# Editing a nanobody against an Amycolatopsis anti-sigma factor antagonist

The target was an anti-sigma factor antagonist from an unclassified Amycolatopsis.

Target sequence: METPRPDGTGPANDLLTVTRQSAGDGDVSVRARGEVDASTSPVLEDALTAELAGGPRRLTLDLDSVTFFSSAGISTLVTVQGRCADRGTRFVVLAPRRVRRVIGLAGIDRVVTVLDSGAPGPGGT

Starting nanobody: QVQLQESGGGLVQAGGSLRLSCTVSGRTFGIPVMGWFRQAAGKGREFVAAMNLVSGRTYHTDSVKGRFTISKDSAKNTMYLQMNSLKPEDTAVYYCAHQNEYTSNRGADAFDNWGQGTQVTVSS

Predicted structure:
């Protein structure tokens, strides 16, 4: 059985982009935009790991622009939390309701700090 | 500013091999992804392969999987594309490029800087 590929003559989907939002005074903030699934979650992990290499005191991941978040995303958050703990970095996730629901069903909100992304920008701590 | 210089192109018979090099100079801090594209006569730039420079993850378009291998030498600031089992369909100008952001987008529009290109010609 063949797996047909849509042919727009370009590479497969542009589903996720991750951008440094701010950095300073030991705090780094990163925003993800698009969809987090098994094919895109390595992009998210790599971006967070690169920021963690700088040794920040606090790493914030803003998921407000994420439109889909799967179990692969859950695994990425847990993995990154572990790496942050190893470095003494406080990891904070800002998430919209649609993502917080997935995180809640997965039961990881005791392991990963998750806040509402709709709040005014966090004070820089 | 990042500058990219390709080398290693040339004429080769089908079934042969070439290794392309892309040397990176200028400000290279924070470049997350580098890749190779190719452009056959009369066509747009087509994604070939890319590498995440932090994790080492590589990506290849289906038509080159198993034949082309992307790698890097960080000490020389050089990325390589090893091309084996070359076919006439691989004939193109090959460009190296980089992304400034982490993205799953492998389209040409997601790459920010480009080299001048190196011609690869595969004859029957």
């Amino acid at each position: 059985m063949e797996t047909p590929r849509p042919d727009g003559t370009g590479p497969a989907n542009d589903l996720l982009t991750v951008t440094r939002q701010s950095a300073g005074d030991g705090d780094v903030s990163v925003r993800a935009r698009g969809e987090v699934d098994a094919s895109t979650s390595p992009v998210l992990e790599d971006a967070l790991t690169a920021e963690l290499a700088g040794g920040p005191r606090r790493l914030t991941l803003d998921l407000d622009s994420v439109t889909f978040f799967s179990s692969a995303g859950i695994s990425t958050l847990v993995t990154v939390q572990g790496r942050c703990a190893d470095r003494g970095t406080r990891f904070v996730v800002l998430a919209p309701r649609r993502v917080r629901r997935v995180i809640g069903l997965a039961g990881i909100d005791r392991v990963v700090t998750v806040l509402d992304s709709g709040a005014p920008g966090p004070g820089g701590t | 500013q990042v500058q990219l210089q390709e080398s290693g192109g040339g004429l080769v018979q089908a079934g042969g091999s070439l290794r392309l090099s892309c040397t990176v100079s200028g400000r290279t801090f924070g470049i997350p992804v580098m890749g190779w594209f190719r452009q056959a006569a009369g066509k747009g730039r087509e994604f070939v392969a890319a590498m995440n420079l932090v994790s080492g993850r590589t990506y290849h378009t289906d038509s080159v999987k198993g034949r082309f291998t992307i790698s890097k030498d960080s000490a020389k600031n050089t990325m390589y594309l090893q091309m084996n089992s070359l076919k006439p369909e691989d004939t193109a100008v090959y460009y190296c490029a980089h992304q400034n952001e982490y993205t799953s987008n492998r389209g040409a529009d997601a790459f920010d800087n480009w080299g001048q290109g190196t011609q690869v010609t595969v004859s029957s």

All structures and outcomes below were computed, and none was confirmed by experiment.

## Step 1: Y102F and N105I

Think of Y102F with N105I as a large downgrade to predicted binding. In the binder's CDR3 loop, Tyr102 had made a backbone hydrogen bond with target Val18 and rested against helix residues Asp46, Ala47 and Ala50. Binder Asn105 had touched target Asp14. Both edits removed polar groups, and the variant could not be placed reliably. The starting design remained the reference, the best so far.

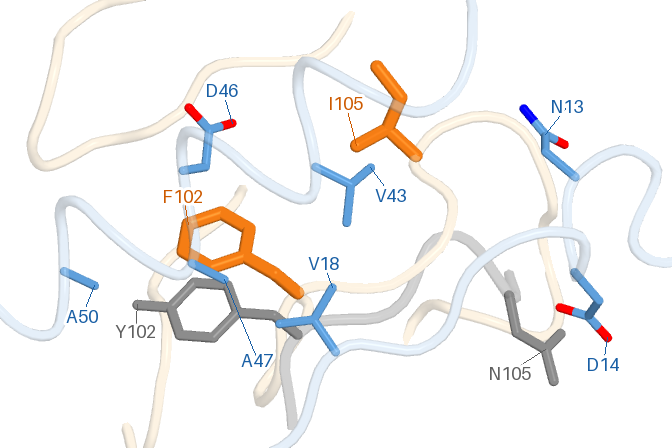
Y102F and N105I, with old side chains in gray, new ones in orange, and target residues including Asp14, Val18 and Asp46 in blue. Dashes in these pictures mark polar contacts in a single prediction; the discussion ignores those that don't recur across predictions.

## Step 2: Y102L and N105K

With Y102L and N105K, the binder was predicted to underperform the reference badly. Leucine removed the ring lying against the target helix, and lysine offered a positive charge near target Asp14. No dependable arrangement emerged, leaving either edit a possible cause.

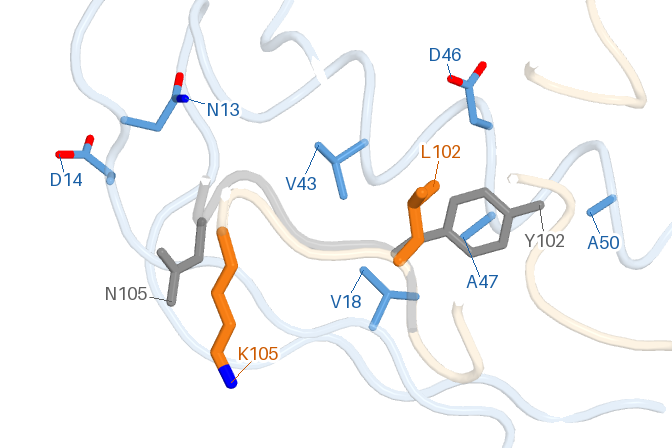
Y102L and N105K near target Asp14, Val18 and Asp46.

## Step 3: S104F and N105R

For the binder carrying S104F and N105R, modelled association was strongly disfavored relative to the reference. Ser104 in CDR3 had hydrogen-bonded to the backbone of target Leu15 and Leu16 and touched Thr40. A phenylalanine side chain cannot make such bonds and may have been too large, though the complex was too uncertain to show this.

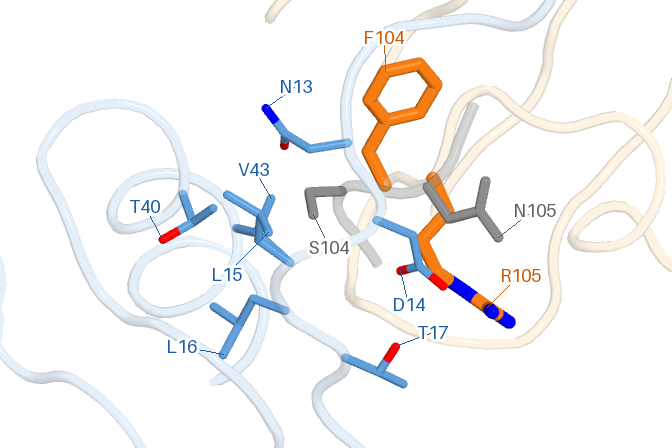
S104F and N105R, overlaid on the earlier design's pose, near target Asp14, Leu15, Leu16 and Thr40.

## Step 4: F29S and E101V

Following F29S and E101V, the complex showed improved predicted binding, and both edits entered the reference. Glu101 in CDR3 had only grazed target Thr17 and Thr19, whereas Val101 settled against Thr19 as the binder shifted. A compact, uncharged side chain may suit that strand better. Position 29 in CDR1 made no lasting contact before or after, but its contribution could not be separated.

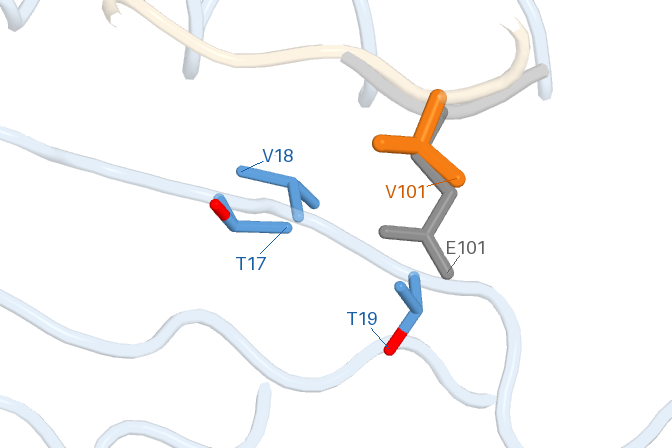
E101V beside target Thr17, Val18 and Thr19.

## Step 5: V33T and V54I

V33T with V54I seemed to help predicted binding, and both were kept. In CDR2, Val54 had hardly reached target Ala50, while the longer isoleucine packed against it, plausibly improving the nonpolar fit. Position 33 in CDR1 had no consistent target contact in either form. The gain came despite the loss of binder Asn52's hydrogen bond to target Asp46.

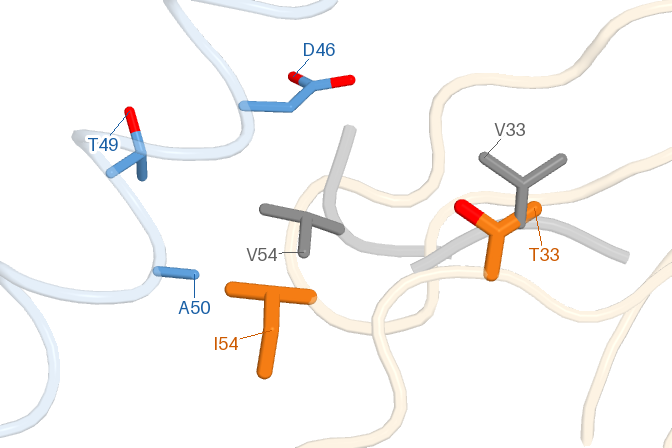
V54I and V33T, shown with target Asp46, Thr49 and Ala50.

## Step 6: N52A

N52A gave what was predicted to be a better binder, which became the reference. Asn52 in CDR2 had still leaned on target Asp46 without its hydrogen bond. Alanine only brushed that residue, and the binder repositioned. Removing an amide that no longer had its partner may have allowed a more comfortable fit.

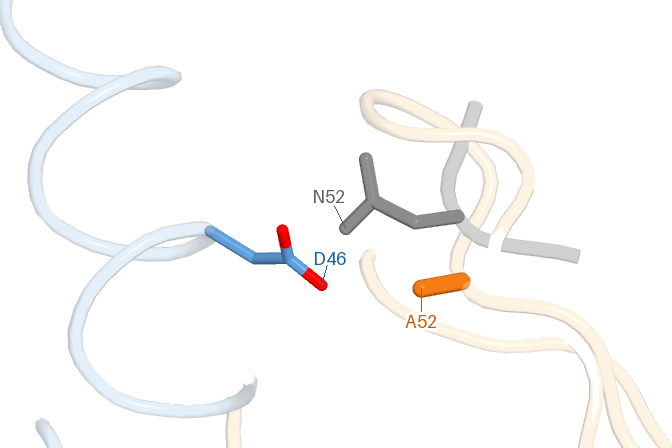
N52A beside target Asp46.

## Step 7: Y102N

Y102N amounted to a large downgrade in computed binding. Asparagine kept the backbone bond to target Val18 and the contact with Ala47, but lost Asp46 and Ala50. Binder Val101 also came away from target Thr19. This single edit suggested that backbone pairing was not enough without a broad side chain covering the helix.

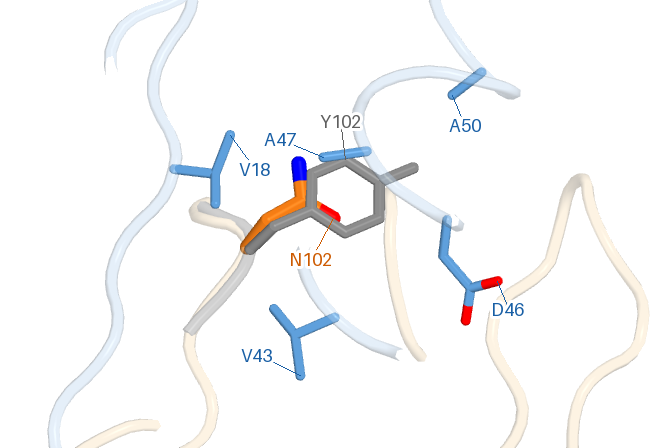
Y102N among target Val18, Asp46, Ala47 and Ala50.

## Step 8: Y102H and R106V

With Y102H and R106V, the binder was predicted to perform like the reference, and neither edit was kept. His102 held target Val18, Asp46 and Ala47 but not Ala50, so a smaller ring may have done much of tyrosine's job. Val106 in CDR3 touched target Pro11, as arginine had. The binder shifted, and its Arg57 lost a salt bridge to target Glu45.

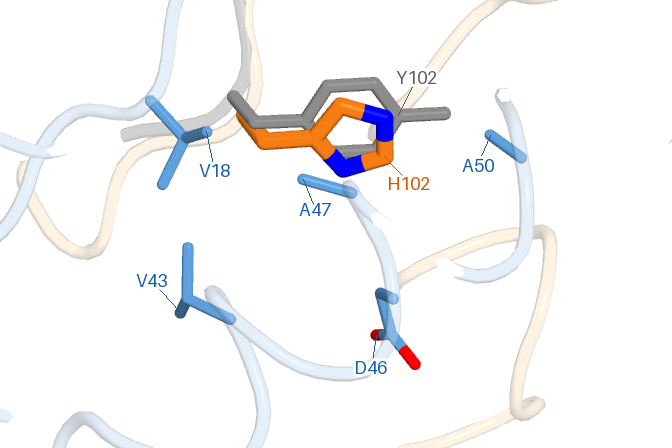
Y102H among target Val18, Asp46, Ala47 and Ala50.

## Step 9: T103S and S104R

For the binder carrying T103S and S104R, predicted association was heavily disfavored. Binder Thr103 had hydrogen-bonded to target Thr17 and the Leu16 backbone, which binder Ser104 also engaged. The variant found no trustworthy placement. Serine at 103 retained a hydroxyl, making the bulky arginine the likelier cause, although neither edit was tested alone.

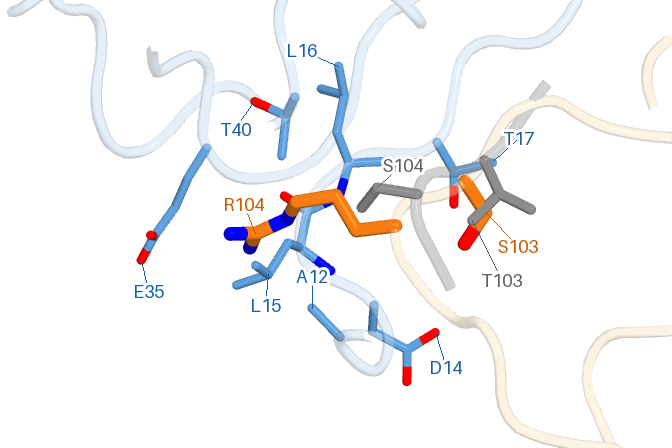
S104R and T103S, superimposed on the earlier design's pose, near target Leu16, Thr17 and Thr40.

## Step 10: S104L and N105E

Following S104L and N105E, the complex showed severely impaired predicted binding and no well-defined geometry. Leucine removed the hydroxyl that had bonded to target Leu16. Binder Asn105 had only skimmed target Ala12, Asn13 and Asp14, where glutamate risked charge repulsion. Nonpolar and charged replacements for Ser104 had both fared poorly, suggesting a need for its small polar side chain, though each came with another edit.

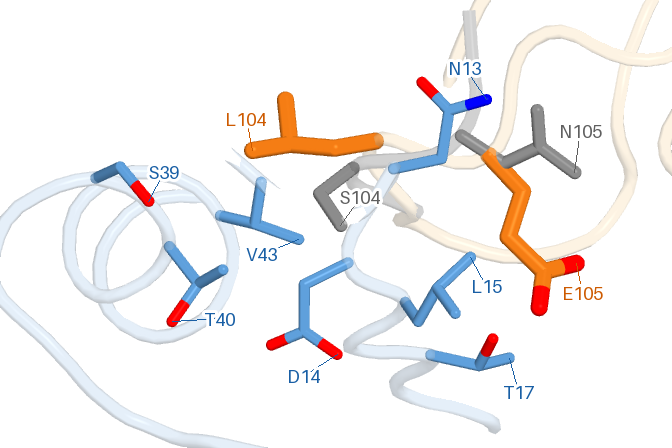
S104L and N105E near target Asn13, Asp14, Leu15 and Thr40.

## Step 11: Y59V and Y102A

Y59V with Y102A seemed to hurt modelled binding greatly. Ala102 kept the backbone bond to target Val18 but lost all packing against the helix, and the binder moved. In CDR2, Val59 gave up tyrosine's faint contacts with target Pro42 and Asp46. The result echoed Y102N, although both edits could have contributed.

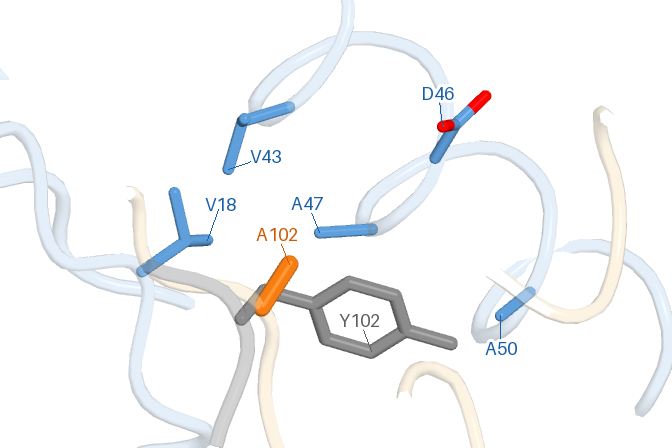
Y102A facing target Val18, Asp46, Ala47 and Ala50.

## Step 12: S55F and R57H

S55F and R57H gave a binder expected to be far poorer than the reference. In CDR2, Ser55 had hydrogen-bonded to target Asp46, and Arg57 had formed salt bridges with Glu45 and Asp46. Phe55 instead lay against target Asp46 and Thr49, while His57 kept the contact with Pro42 and hydrogen-bonded to Asp46. Added packing apparently could not replace charge pairing at this acidic patch.

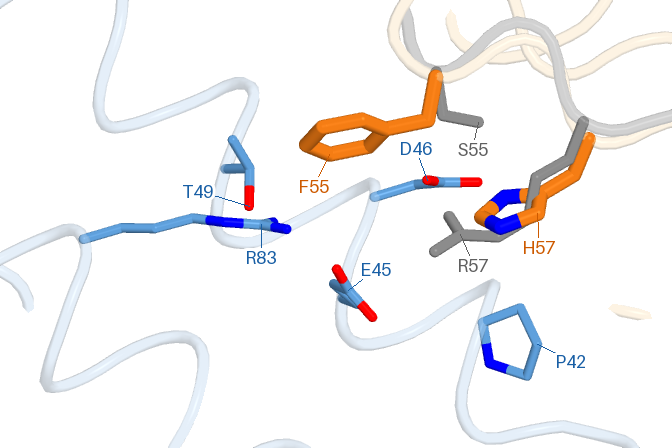
R57H and S55F near target Pro42, Glu45, Asp46 and Thr49.

## Step 13: R57M

Think of R57M as a downgrade to predicted binding. Methionine still met target Pro42 but lost both salt bridges, pointing to the value of the positive charge. A new backbone hydrogen bond joined binder Ser55 to target Asp46, while binder Val101 lost target Thr19.

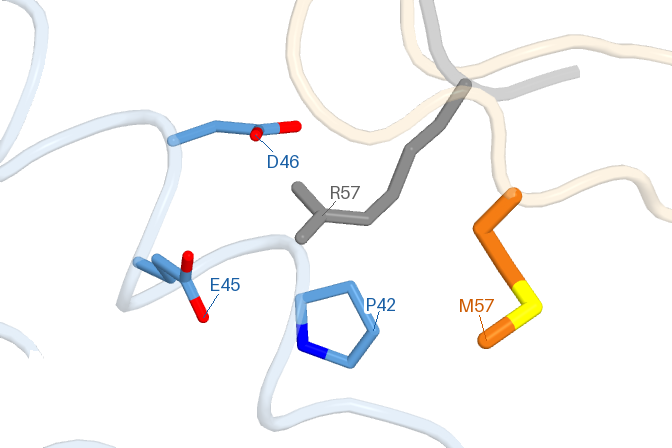
R57M beside target Pro42, Glu45 and Asp46.

## Step 14: I54T and S55R

With I54T and S55R, the binder roughly matched the reference in the predictions, and the pair was not kept. Thr54 retained isoleucine's contacts with target Thr49 and Ala50 and added Asp46. As the binder shifted, its Arg55 took over the Glu45 and Asp46 salt bridges from Arg57. It also bonded to the backbone of target Pro42 but approached the like-charged target Arg83. Moving the bridges without adding any may explain the tie.

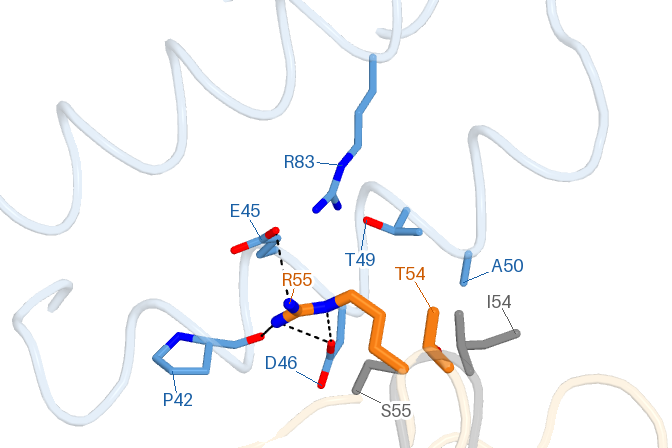
S55R and I54T near target Pro42, Glu45, Asp46, Ala50 and Arg83.

## Step 15: R106W

For the binder carrying R106W, computed association was on par with the reference, which stayed unchanged. Tryptophan lay against target Pro6, where arginine had met Pro11. In the shifted complex, binder Ala52 and Arg57 packed against target Asp46, and binder Tyr59 hydrogen-bonded to it. The contacts did not explain the lack of a gain.

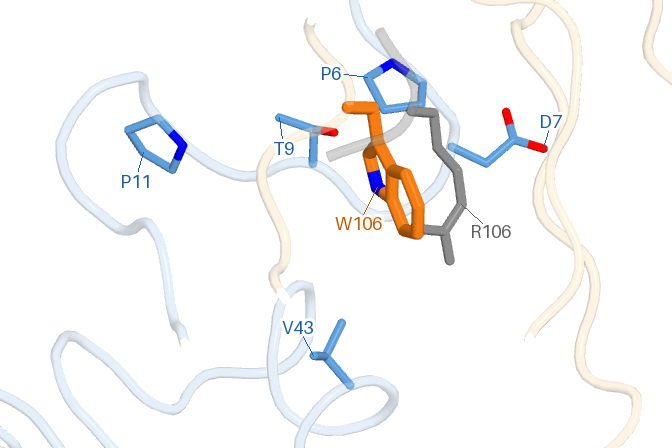
R106W near target Pro6 and Pro11.

## Step 16: Y102W and D109G

Following Y102W and D109G, predicted binding was essentially unchanged, and neither was carried forward. Trp102 preserved tyrosine's contacts and added packing against target Val18, suggesting room for a larger ring. Position 109 in CDR3 had no persistent contact either way.

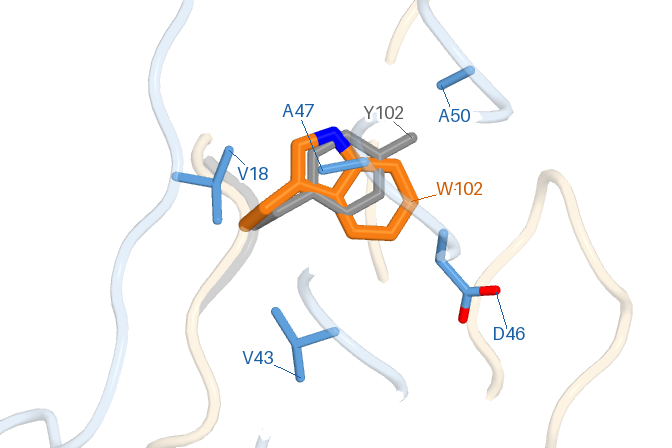
Y102W among target Val18, Asp46, Ala47 and Ala50.

## Step 17: R106F and D112L

R106F with D112L seemed to help predicted binding, and both entered the reference. Phe106 traded target Pro11 for light contact with Pro4 and Pro6, while position 112 in CDR3 remained without a stable contact. The binder shifted, bringing its Arg57 against target Asp46 and its Val101 against target Thr17. The benefit may therefore have been indirect, and could not be assigned to either edit.

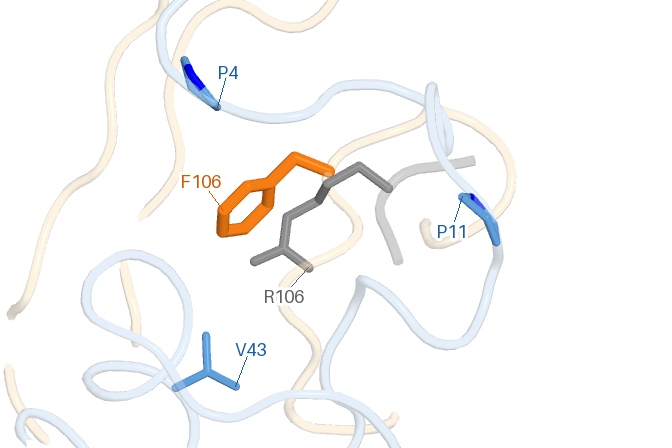
R106F near target Pro4, Pro11 and Val43.

## The final design

The best design carried F29S, V33T, N52A, V54I, E101V, R106F and D112L. It was predicted to bind far better than the start, with a confidently modelled interface.

Final sequence: QVQLQESGGGLVQAGGSLRLSCTVSGRTSGIPTMGWFRQAAGKGREFVAAMALISGRTYHTDSVKGRFTISKDSAKNTMYLQMNSLKPEDTAVYYCAHQNVYTSNFGADAFLNWGQGTQVTVSS

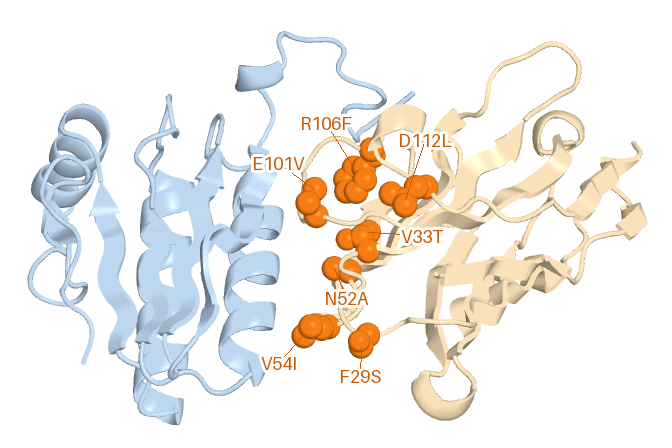
The final complex, with the target in pale blue, the binder in pale orange and side chains changed from the start as orange spheres.

## What this target wants

The predictions favored a CDR3 running along the target strand from Leu16 to Thr19, with a compact valine at 101, hydrogen-bonding Thr103 and small, polar Ser104. Binder position 102 did best with a ring covering the target helix. Tyrosine was retained, and histidine and tryptophan appeared tolerated in paired edits. A ring was no guarantee, since phenylalanine paired with N105I fared badly.

In CDR2, the predictions favored a small alanine at 52, isoleucine at 54 against target Ala50, Ser55 bonded to target Asp46, and Arg57 pairing with target Glu45 and Asp46. Binder position 106 accepted varied side chains.

They argued against small side chains at 102, bulky ones at 104, and leaving the acidic patch without an arginine. Replacing binder Asn105 always accompanied a large predicted loss, but it was never changed alone, so its own importance remained unresolved.